Substitutions in a minibinder against a Magnetococcales Hpt domain

The target is an Hpt domain-containing protein from Magnetococcales, possibly one domain of a longer chain. The site is mostly helical and mixes hydrophobic, polar and charged residues.

Target sequence: MTEEADTLQVHIDQELAEIIPSYLENRHKDILRLTDLLAKRDFETMRVLGHRMKGSGAGYGLEEVSHIGAAMEQAARNQQPEILSTLIQDLVRYLERLEIVYT

Starting binder, 83 residues: PSELEKKFMEIISKMVATAKGVSAEEKELMYRFMLIMVKKALSMTKEEREGTFYMLLDNYSSYGIKNLEENLKKLFDLVEKAS

Backbone model:
Amino acid sequence: MTEEADTLQVHIDQELAEIIPSYLENRHKDILRLTDLLAKRDFETMRVLGHRMKGSGAGYGLEEVSHIGAAMEQAARNQQPEILSTLIQDLVRYLERLEIVYT
Amino acid sequence: PSELEKKFMEIISKMVATAKGVSAEEKELMYRFMLIMVKKALSMTKEEREGTFYMLLDNYSSYGIKNLEENLKKLFDLVEKAS
């Protein structure tokens, strides 16, 4: 049953329109990689990926990616696999709900 | 491209070429994003420029880029002088 899932409209500078699809594709690849890293308990690599998302998300106009990245960096530093699993799911849901409006 | 833009492109290209652990596609994304942000900085306030500088520094600090901070300073000094 689908309750209509709310989409998240995000307004992004038109100058970024050409590169946003590539940025988002890389985040989808990160989800796959993070899932594998968590299964292997490679928290240090997860910390680095979290740090990179934290640093980049807001610059692309995708603040939630930065927030998830910051939380992921912290949870990986503290070796918290249940929190990391939740954060990966948060990233999946964010990307699924995302609707980009270029302005 | 203007002479200023050519300087941006040269500095950014050299930095991105030294990045480690990333595909050619990711290097192209880095290059294009940095160039866009530095060009946008020409119309930013000083506070916005400072924020952009630290965002770029933080974002790219884990790629092993040689002289990252020094080259970002060069870019933003050029922006400051041109704006």

All structures and binding changes here are computed by a prediction model, not measured. Each variant is made from, and compared with, the best design so far, called the parent.

The first variant, E26A, removes an acid from binder helix 2. The model cannot place the starting binder reliably, so E26 has no assignable partners. The substitution probably impairs recognition of the target. The variant's placement is also uncertain, leaving no structural explanation.

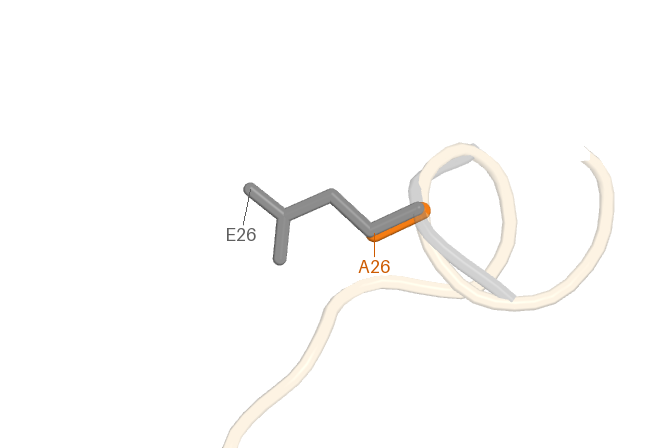
E26A, with the old binder overlaid on the new pose and no target residue near enough to draw; close-ups show old side chains in gray, new ones in orange and target residues in blue. Dashes in these pictures mark polar contacts in a single prediction; a bond that most other predictions lack is treated as absent in the text.

E25D/E26D/L29M/M37K shortens two acids, exchanges a leucine for methionine and adds a positive charge, all in helix 2, whose contacts are undefined. The combination compromises predicted affinity. No dependable pose emerges, and the effects cannot be separated.

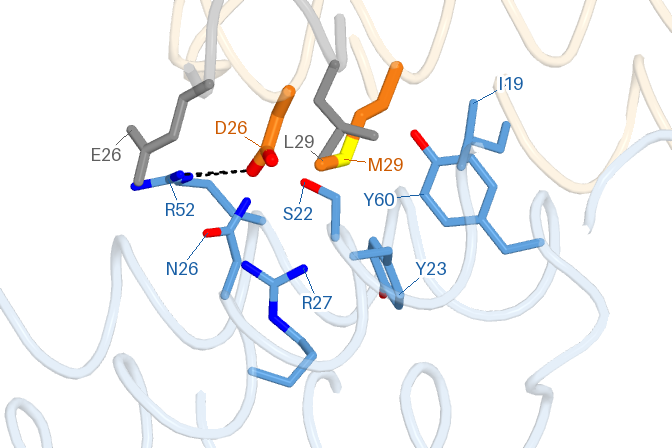
L29M and E26D, with target residues including I19, Y23, N26 and R27.

K40N replaces a helix 2 lysine, again without known partners, with a shorter, neutral amide. Affinity probably sinks below the parent's. The lost charge may matter, but the pose remains too uncertain to tell.

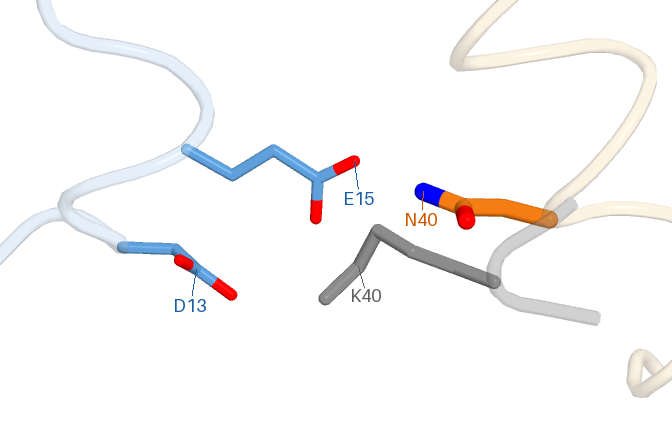
K40N, with target D13 and E15.

E26R/R32H/M55Y/N59W reverses a charge and shortens an arginine in helix 2, and puts two aromatics on helix 3. The old residues have no established contacts. Judged against the parent, the set confers diminished predicted binding. The complex is still unresolved, and the starting design remains the parent.

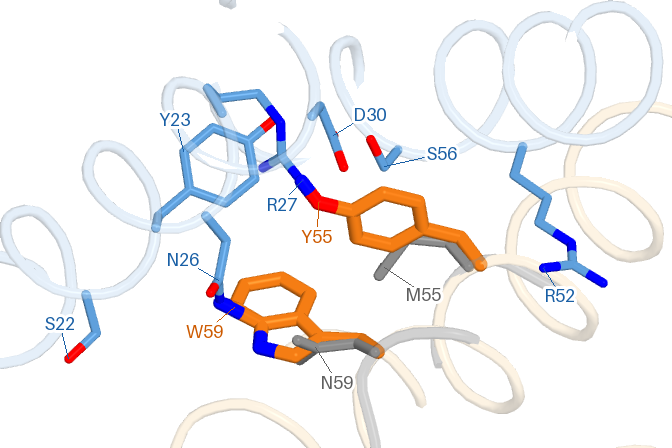
N59W and M55Y, with the old binder overlaid on the new pose and target residues including Y23, R52 and S56.

K81D turns a lysine near the end of helix 4, also without assignable contacts, into an acid. The predicted verdict is favorable, and K81D is carried forward. The binder now has a defined pose, yet D81 makes no consistent contact with the target, so the benefit is presumably indirect.

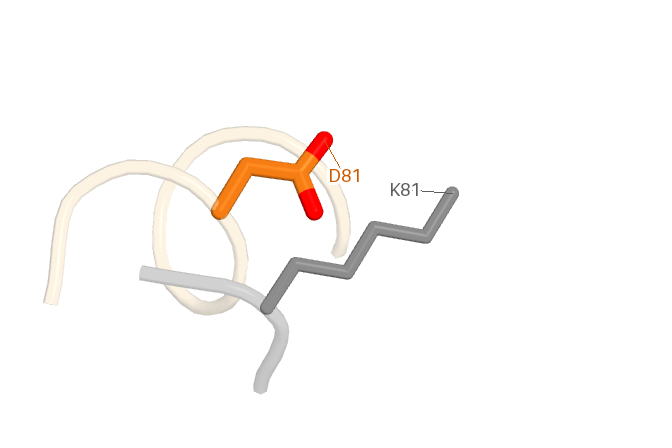
K81D, with no target residue near enough to draw.

Next is S13A/E28D/E50Q/N59M, spread over helices 1 to 3. Only N59 has steady contacts, resting against target G55 and S56. Predicted binding worsens sharply. The defined pose is lost, and this variant alone cannot show which substitution is responsible.

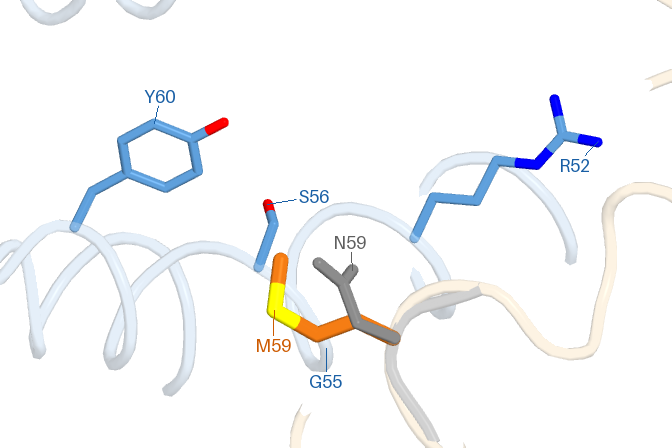
N59M, overlaid on the parent's pose, with target R52, G55, S56 and Y60.

F33D puts an acid in place of a helix 2 phenylalanine that nestles among target L16, I19, G59 and Y60. Per the model, it probably impairs recognition severely. No reliable placement survives. Aspartate likely fails because it removes the ring's packing and brings a charge to a largely hydrophobic patch.

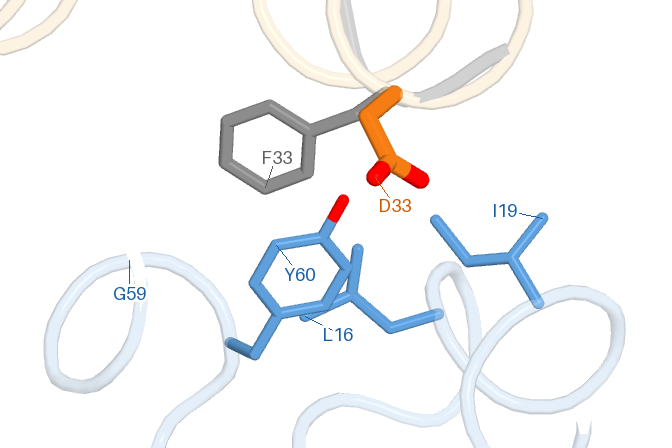
F33D, overlaid on the parent's pose, with target L16, I19, G59 and Y60.

F33Y/I36A/S62A/Y63F adds a hydroxyl to that ring and trims I36, which lies against target I19. It also removes hydroxyls from loop residues S62, which hydrogen-bonds to target R52, and Y63, which leans on it. The set heavily compromises predicted affinity. The pose again becomes uncertain, plausibly because both the hydrophobic patch and the R52 contacts are disturbed.

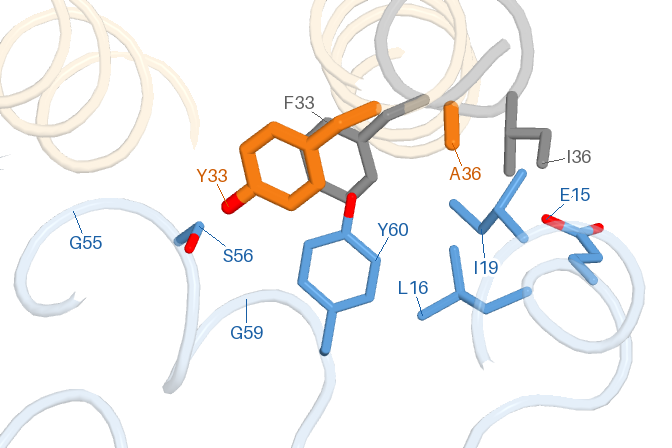
F33Y and I36A, with target residues including E15, L16, I19 and Y60.

N59M now appears alone, replacing the helix 3 amide beside target G55 and S56. Affinity probably rises above the parent's, and the substitution is kept. M59 retains both neighbors and also reaches target Y60, suggesting that a longer, nonpolar side chain fits better. The earlier failure of S13A/E28D/E50Q/N59M therefore likely arises from the other substitutions or their combination.

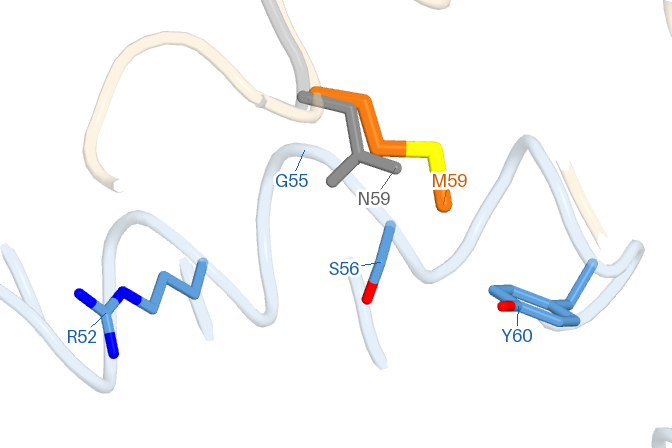
N59M, with target R52, G55, S56 and Y60.

S61D adds a charge at a loop serine that only grazes target H51. Judged against the parent, it confers greatly diminished predicted binding. The binder adopts a different pose, with D61 making no steady contact. The serine's faint contact does not explain so large a loss.

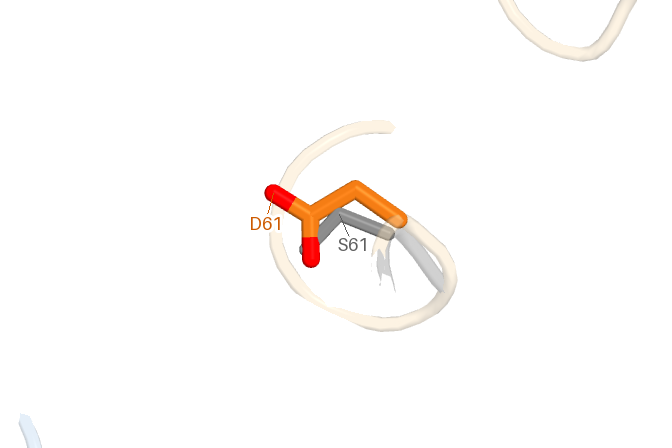
S61D, with the old binder overlaid on the new pose and no target residue near enough to draw.

G21F installs a ring at a loop glycine that brushes target R52. The predicted verdict is unfavorable. F21 still only brushes R52, while binder M59 loses its packing against target Y60. The added bulk, or the loss of glycine's flexibility, may shift the binder.

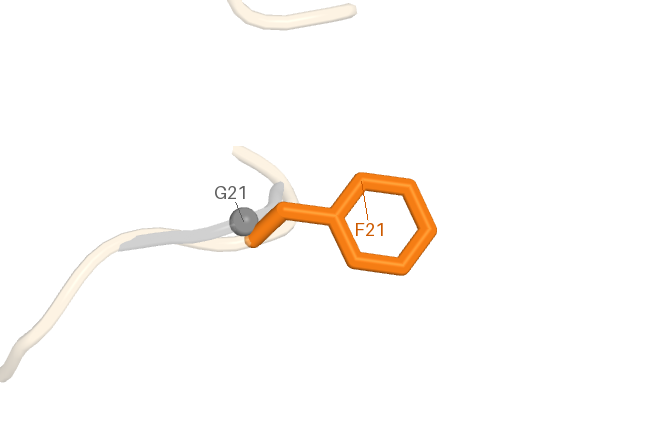
G21F, with no target residue near enough to draw.

Y60M replaces the binder's own Y60, in helix 3, which makes marginal contact with target Y60. Predicted binding worsens. M60 has no steady partner, although the backbones of binder K20 and G21 gain hydrogen bonds to target R52. New bonds evidently do not guarantee a better prediction, and the tyrosine may help support the binder's structure.

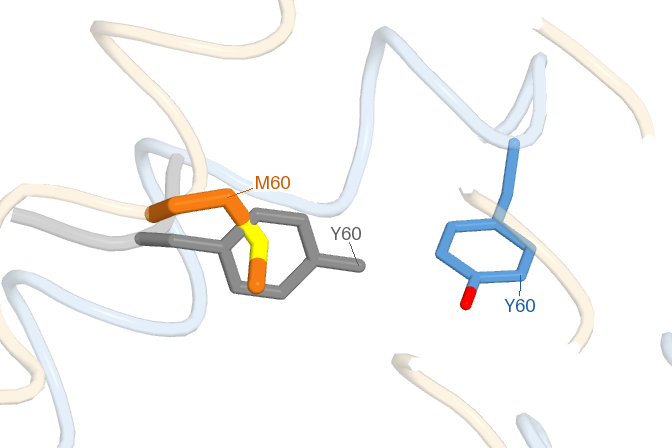
Binder Y60M, with target Y60.

R32H shortens a helix 2 arginine that forms a salt bridge with target E18 and lies against I19. Per the model, recognition probably suffers badly. The binder can no longer be placed with confidence. Histidine, shorter and mostly neutral, likely cannot reproduce arginine's combination of reach, charge and aliphatic packing.

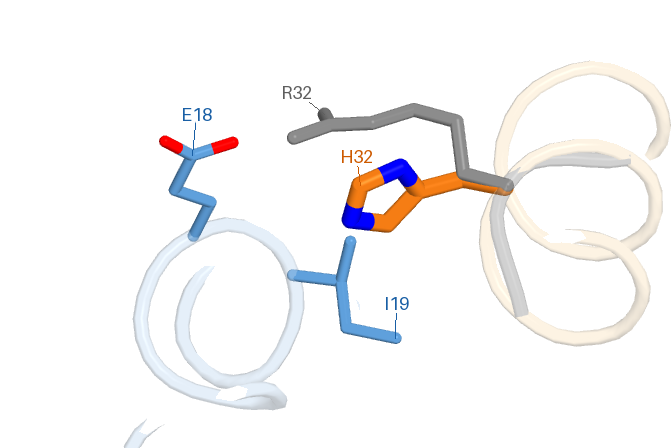
R32H, overlaid on the parent's pose, with target E18 and I19.

M34L/G51K/Y54N/K74I changes residues in helices 2, 3 and 4, none in steady contact with the target. The combination boosts predicted affinity, and all four are carried forward. The new residues also lack steady contacts, but the binder's G21 backbone gains a hydrogen bond to target R52. A subtle adjustment of the fold is plausible, though no single substitution can be credited.

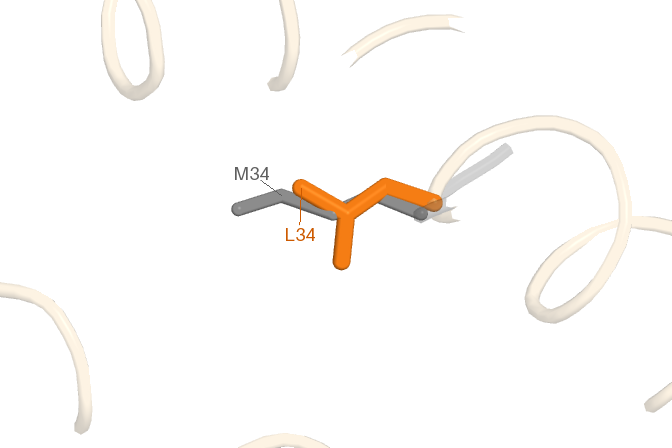
M34L, with no target residue near enough to draw.

L78E puts an acid at a helix 4 leucine with no consistent target contact. Affinity probably stays about level with the parent's, and the parent is retained. E78 also finds no partner, which fits a position outside the interface.

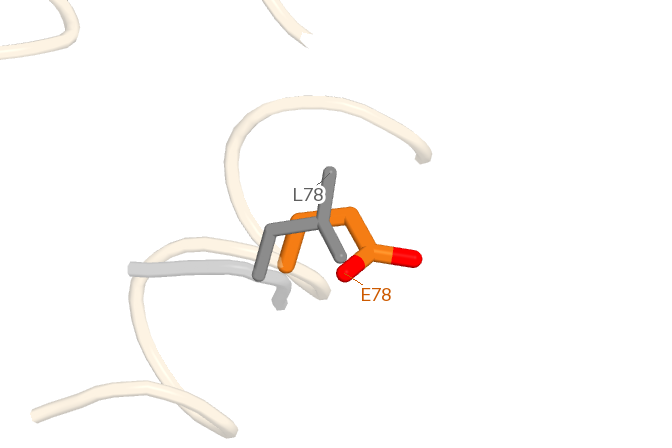
L78E, with no target residue near enough to draw.

G21S/L29A/R32Y/Y63F alters both contacting loops and helix 2. In the parent, G21 hydrogen-bonds to target R52 and Y63 rests on it. L29 sits against target I19, Y23 and Y60, while R32 lies on I19 and hydrogen-bonds to the E18 backbone. The set confers much weaker predicted binding. F63 keeps its packing, but S21 merely skims R52, A29 target Y60, and Y32 I19. These thinned contacts probably share the blame.

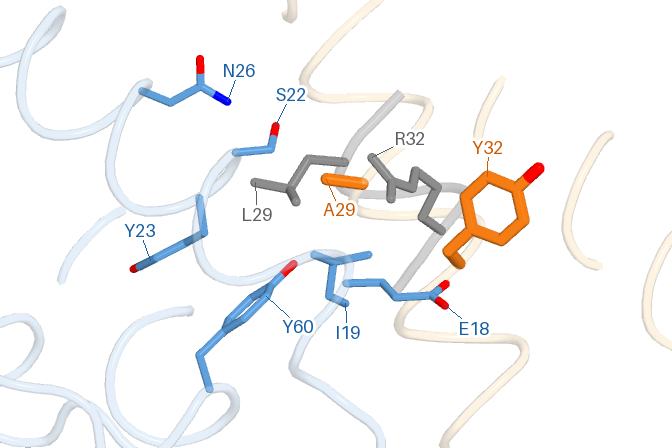
L29A and R32Y, with target residues including E18, I19, Y23 and Y60.

E26D/L29V/R32V/F33R rewrites the contact face of helix 2. E26 hydrogen-bonds to target N26 and forms a salt bridge with R27, L29 and F33 cover the hydrophobic patch, and R32 engages E18 and I19. The predicted verdict is strongly unfavorable. No trustworthy pose remains, likely because three side chains lose reach while a charge replaces the ring.

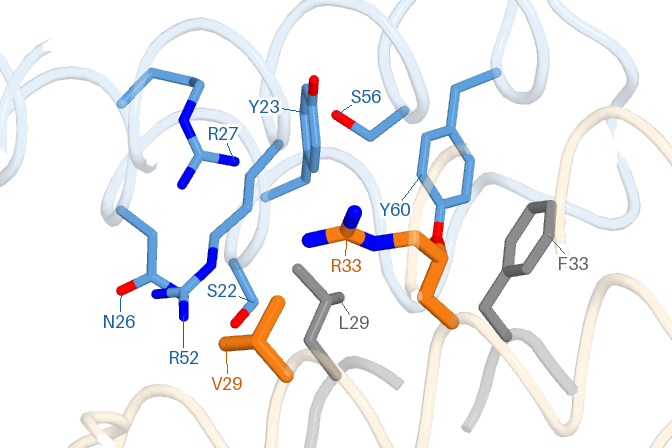
F33R and L29V, with target residues including Y23, R27, R52 and Y60.

The best design overall carries M34L/G51K/Y54N/N59M/K74I/K81D. It is predicted to bind far better than the start, with a confidently modelled interface, although M59 is the only substituted residue in steady contact with the target.

Final binder: PSELEKKFMEIISKMVATAKGVSAEEKELMYRFLLIMVKKALSMTKEEREKTFNMLLDMYSSYGIKNLEENLKILFDLVEDAS

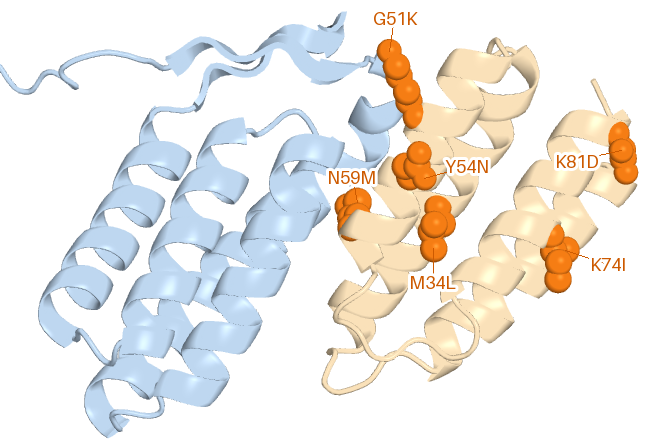
The final complex, with the target pale blue, the binder pale orange and side chains that differ from the start as orange spheres.

The predictions favor nonpolar coverage of target L16, I19, Y23, G59 and Y60. Binder helix 2 supplies it through L29, F33 and I36, and methionine at 59 extends it across target G55, S56 and Y60. Around this patch, the modelled interface uses long charged side chains: binder R32 at target E18, E26 at N26 and R27, and K40 at D13 and E15. Target R52 is held by backbone hydrogen bonds involving binder K20, G21 and S62, with Y63 packed alongside and S62 also against target H51.

The predictions argue most clearly against an acid at binder 33 or 61 and histidine at 32, and also against phenylalanine at 21 and methionine at 60. Keeping full-sized side chains at 29 and 36 looks prudent, though smaller ones appear only in combinations. Positions away from the target are worth varying, since they too can improve predicted binding.